# Mutating a minibinder against a CBS domain-containing protein

The target is a CBS domain-containing protein from unclassified Chloroflexota, possibly a single domain of it: MPAVVRDTRTVEQVMSGQFAFCFPSTGLAQAARMMAQNRVIELPVIVDQRCLGYVSYLDILQRYVKAQLDARAADLVRTPLPEVRPDLPLADGVALLRESGRQLVLVTTSAGMPLGALTVRDVSRAMAAAA

The starting design is a helical minibinder of 79 residues: QEYTEEEYEEQNILMNIYYVYKRTGSAKKTYEWAKKVFGEDAPVIKNVLNPDNLSDEELEEKIKELEEKGKVLYEKEVQ

The site centres on a target loop running from Q18 to T26, which includes the aromatic residues F21 and F23. Beside it lie a target helix bearing Q30, R33, M34, Q37 and N38, and a stretch of strand and loop from I46 to Q49.

All structures and binding effects described here come from computational prediction, with no laboratory measurement behind them. Each round makes one mutation in the reference, meaning the best binder so far.

## Binder helices 3 and 2 on either side of the site

Round 1 makes Y74R, and predicted affinity turns out far lower. Binder Y74, on helix 3, rests against target F23 and hydrogen-bonds to the backbone of target D48. With arginine, the binder cannot be placed reliably. A flexible, charged chain is probably a poor substitute for a ring beside phenylalanine.

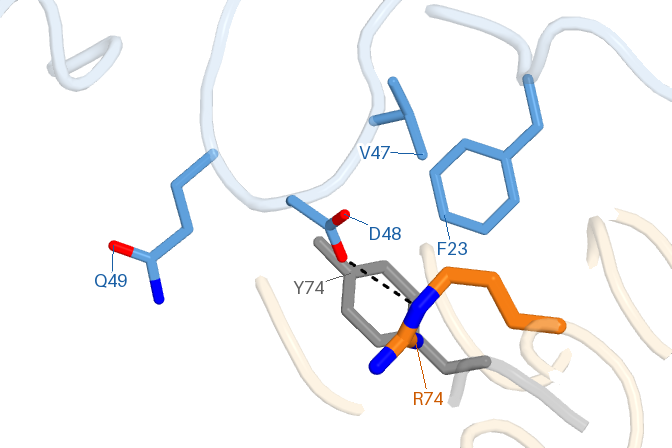
Y74R near target F23, V47, D48 and Q49, with the old side chain in gray, the new one in orange and target residues in blue. Each close-up shows one of several predicted models, with close polar atoms joined by dashes; the text goes by what most predictions agree on, which may be fewer bonds.

In round 2, the F38K variant performs far worse than the reference in the prediction. Binder F38, on helix 2, lies against target M34, while the variant has no dependable bound position. Methionine pairs well with aromatic rings, so the likely problem is a charge replacing a hydrophobic partner.

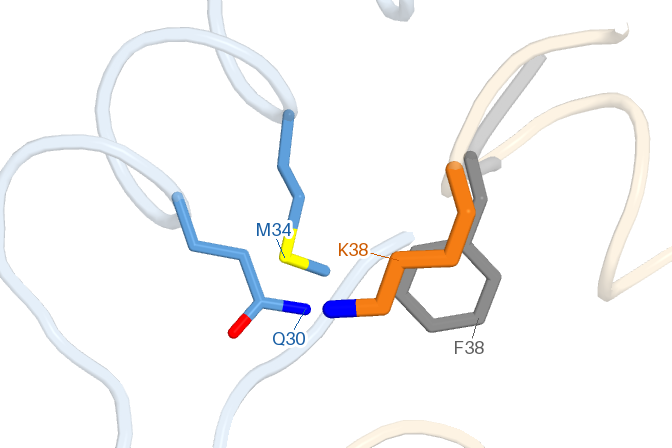
F38K, overlaid on the earlier design's pose, with target Q30 and M34.

## The polar rim along binder helices 1 and 2

Round 3 brings Y8L, which is predicted to be roughly neutral for binding. Tyrosine and leucine both only graze target R72. The salt bridge from binder E5 to that arginine disappears, suggesting that it contributes little. The starting design remains the reference.

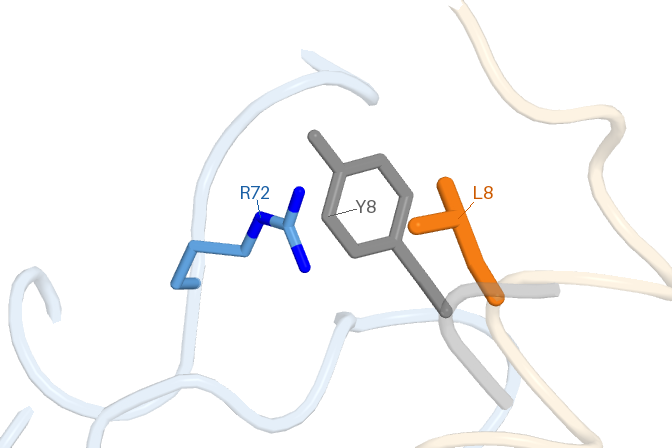
Y8L beside target R72.

Computed affinity after E9Y, in round 4, is lower. Binder E9 sits against target Q30 and forms a salt bridge with target R33. Tyrosine cannot supply that charge pairing, a plausible cause, although the variant's placement is too uncertain to show new contacts.

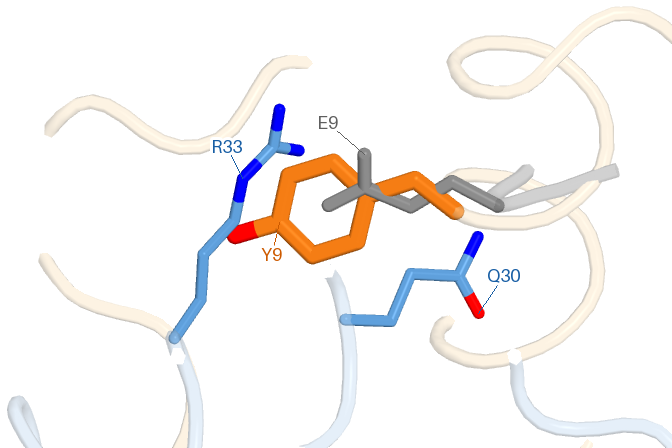
E9Y with target Q30 and R33.

The K29Q variant of round 5 is modelled on par with the reference. A backbone hydrogen bond between binder K29 and target Q18 gives way to a glancing contact, and binder R23 loses its hydrogen bond to the backbone of target L115. Neither bond appears essential, and the mutation is not kept.

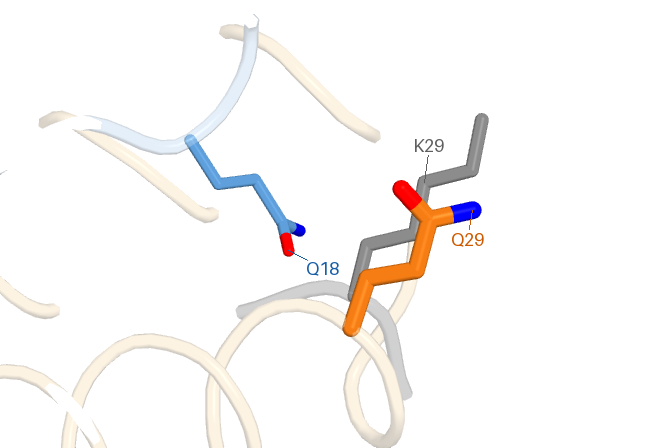
K29Q beside target Q18.

Round 6 tries E9Q, which is expected to be detrimental to binding. Glutamine still lies against target Q30, but the salt bridge to target R33 is gone, as is the one between binder E5 and target R72. Because glutamine nearly matches glutamate in shape, this comparison points to the charge as the useful feature.

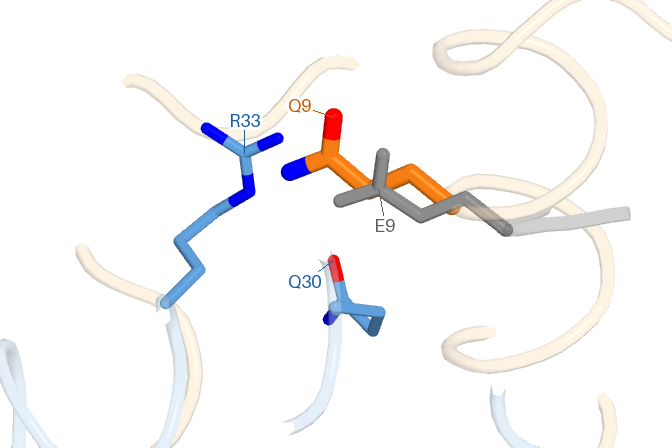
E9Q with target Q30 and R33.

After K28R in round 7, predicted affinity is essentially unchanged. Neither side chain makes lasting contact with the target. Binder R23 again loses its bond to the target L115 backbone without evident cost, and the reference keeps K28.

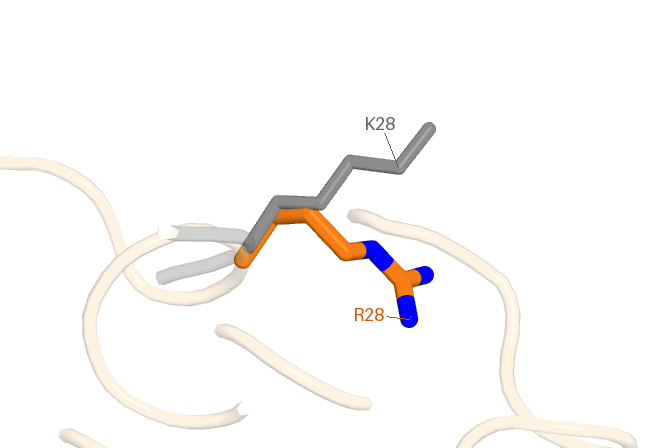
K28R, with no target residue near enough to draw.

## Facing the target helix and the ends of the loop

In round 8, the G39L variant is predicted to bind less well than the reference. Binder G39, in a loop, only brushes target Q37, whereas leucine settles against it. The added contact does not explain the decline. One possibility is that the loop needs the backbone freedom of glycine.

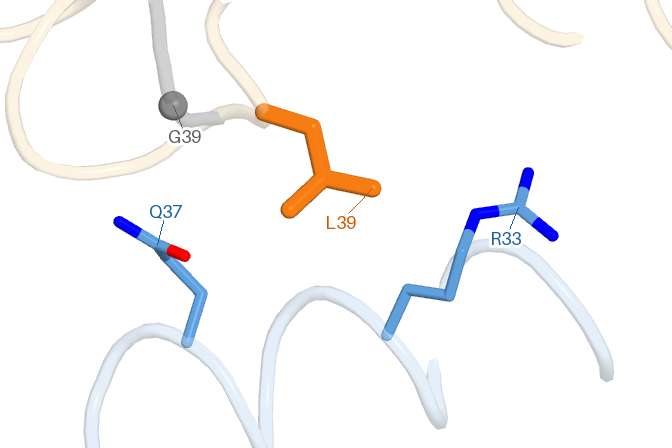
G39L with target R33 and Q37.

E77N, in round 9, is computed to be highly detrimental. Binder E77, on helix 3, nestles against target S25 and hydrogen-bonds to both its side chain and its backbone. The variant yields no trustworthy complex. Asparagine is shorter and neutral, so it probably cannot reproduce the carboxylate's hold on the serine.

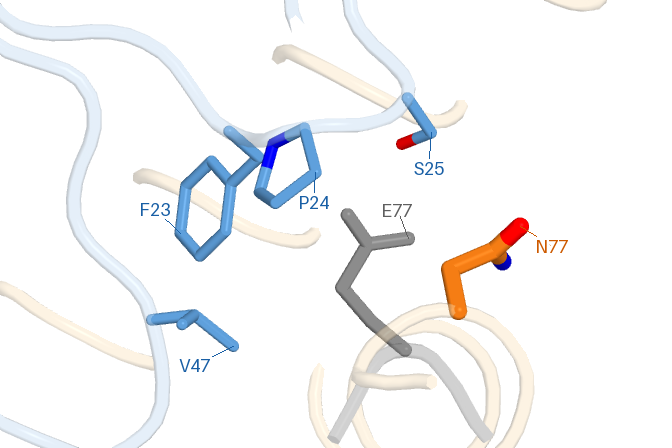
E77N with target F23, P24, S25 and V47.

Round 10 makes E32Q, and modelled affinity stays about the same. Binder E32 skims target Q18, and glutamine has no persistent partner on the target, so there seems to be little at stake here. The mutation is set aside.

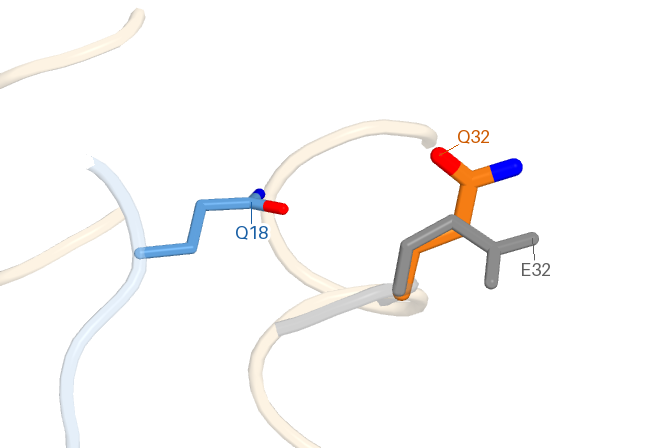
E32Q beside target Q18.

The E9R variant of round 11 fares far worse than the reference in the prediction. Where binder E9 meets target Q30 and R33, arginine leaves no convincing bound arrangement. The pattern suggests electrostatics: neutral tyrosine and glutamine both hurt, and a positive charge facing target R33 hurts more.

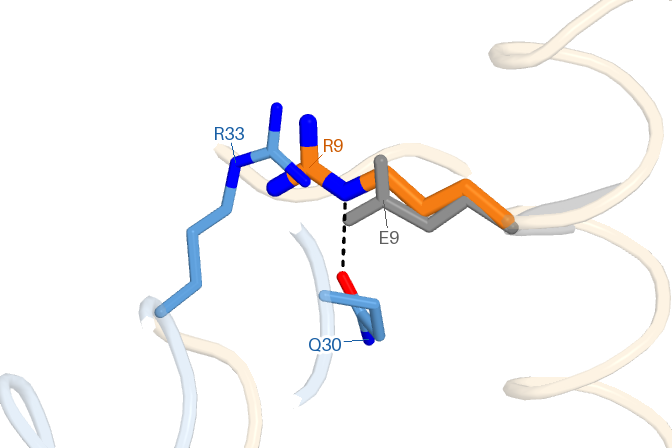
E9R with target Q30 and R33.

## Binder helix 1 across the target loop

Round 12 introduces M15K, which is predicted to benefit binding. Like methionine, lysine lies against target F23, and it adds a hydrogen bond to target S25. Its hydrocarbon stem apparently preserves the packing while its amino tip reaches a polar partner. Elsewhere, binder E9 gains a backbone hydrogen bond with target Q30, and binder R23 loses its bond to target L115. The M15K variant becomes the reference.

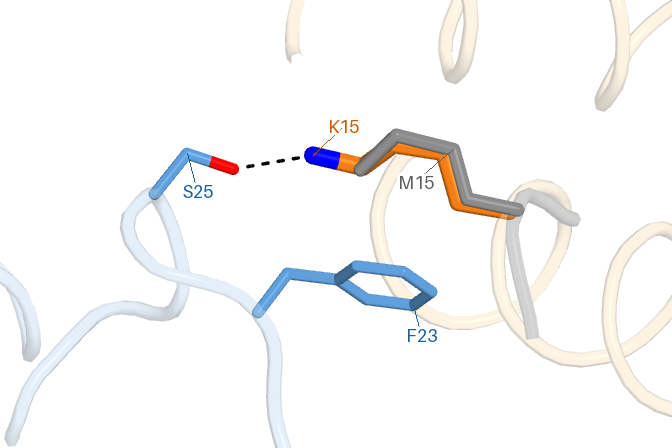
M15K with target F23 and S25.

With N16H in round 13, computed affinity comes out higher. Binder N16 touches target F23, whereas histidine leans on target F21, and binder W33 gains contact with target F19. A ring that is both aromatic and polar may suit this phenylalanine-rich loop better than a small amide does. The reference is now M15K+N16H.

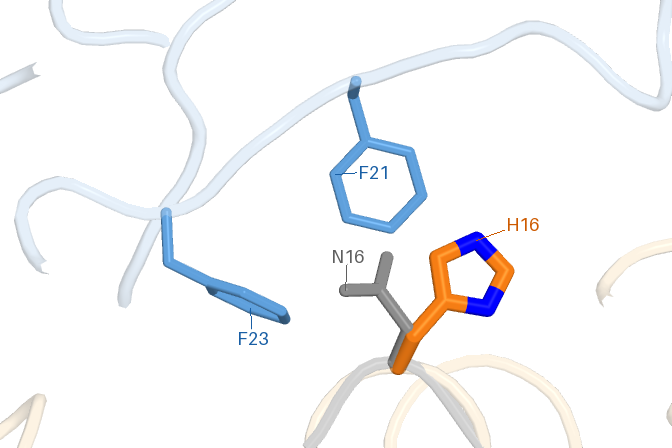
N16H with target F21 and F23.

In round 14, the N12D variant is modelled to outperform the reference. Binder N12 at this stage simply rests against target T26 and Q30. Aspartate keeps that fit and hydrogen-bonds to both, plausibly because a carboxylate is a stronger acceptor.

Other contacts shift too, so the gain may not be purely local. Binder H16 adds a hydrogen bond to the target F21 backbone and contact with target F23, while binder E9 gains packing against target R33 and loses its backbone bond with target Q30. Binder Y19 and W33 lose packing against target I46 and F19, respectively. M15K+N16H+N12D is carried forward.

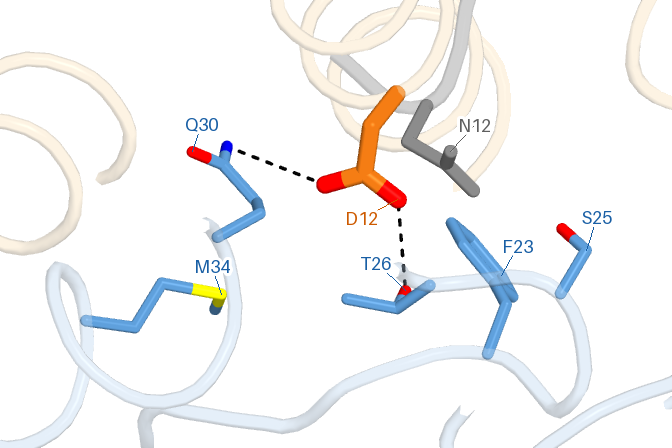
N12D with target F23, S25, T26, Q30 and M34.

## Around target F21 and Q37

W33S, in round 15, is expected to be very damaging to binding. Binder W33 lies against target Q18 and F21 and hydrogen-bonds to the backbone of target F19. Serine retains only the Q18 contact, presumably being too small to span the loop. Binder D12 also lets go of target Q30, and binder E9 stops packing against target R33. New contacts from binder Y74 to the target Q49 backbone and from binder V78 to target D48 do not compensate.

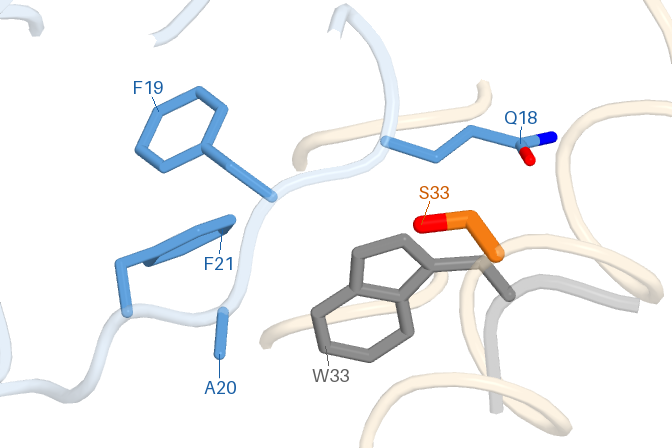
W33S with target Q18, F19, A20 and F21.

Predicted affinity falls sharply after K36L in round 16. Binder K36 shares a backbone hydrogen bond with target Q37, and the leucine variant cannot be positioned with confidence. That bond alone does not explain so large a loss, though the position may need a polar or charged side chain.

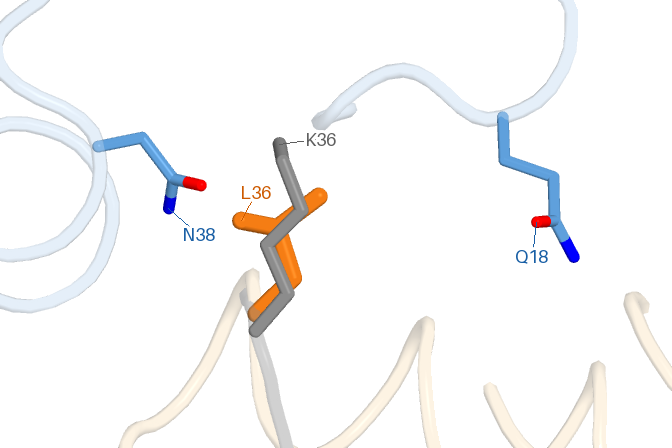
K36L, overlaid on the earlier design's pose, with target Q18 and N38.

In round 17, the H16N variant is computed to perform far worse than the reference. Binder H16 hydrogen-bonds to the target F21 backbone and fits among target F21, F23 and M34. The restored asparagine keeps only F23, while binder E9 and V20 lose packing against target R33 and F21, respectively. This reversal seems to cost more than round 13 gains, which may mean that histidine matters more once binder D12 is present.

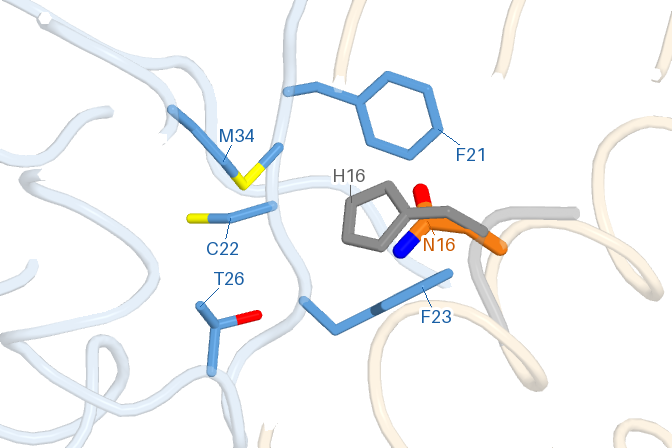
H16N with target F21, C22, F23, T26 and M34.

## The interface as a whole

The best design is N12D+M15K+N16H, predicted to bind far better than the start and modelled with a confident interface: QEYTEEEYEEQDILKHIYYVYKRTGSAKKTYEWAKKVFGEDAPVIKNVLNPDNLSDEELEEKIKELEEKGKVLYEKEVQ

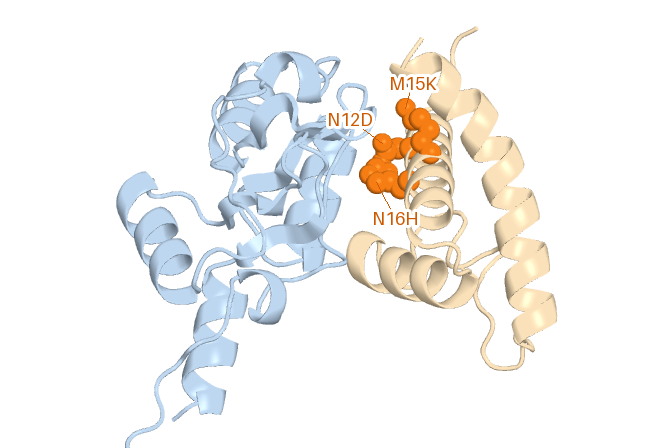
The whole final complex, with the target in pale blue, the binder in pale orange and the side chains changed by N12D+M15K+N16H as orange spheres.

The predictions favor a binder that covers the target's hydrophobic residues while hydrogen-bonding to the polar groups beside them. Binder H16, W33 and Y74 each do both, placing a ring against target F21 or F23 and bonding to the target backbone. Binder F38 supplies an aromatic partner for target M34. Binder Y19, V20 and V37 add further packing, though no mutation tests them.

Among the polar positions, the predictions favor acidic binder residues: E9 opposite target R33, D12 at target T26 and Q30, and the long side chain of E77 at target S25. They also favor lysine at binder position 15, reaching past target F23 to S25, and lysine over leucine at position 36.

The changes to avoid, according to the predictions, are replacing the interface rings with small or charged side chains, removing or reversing the charge of binder E9, trading binder E77 for a shorter amide, and putting leucine in place of binder G39. Binder positions 8, 28, 29 and 32 tolerate the mutations tried but offer no predicted gain.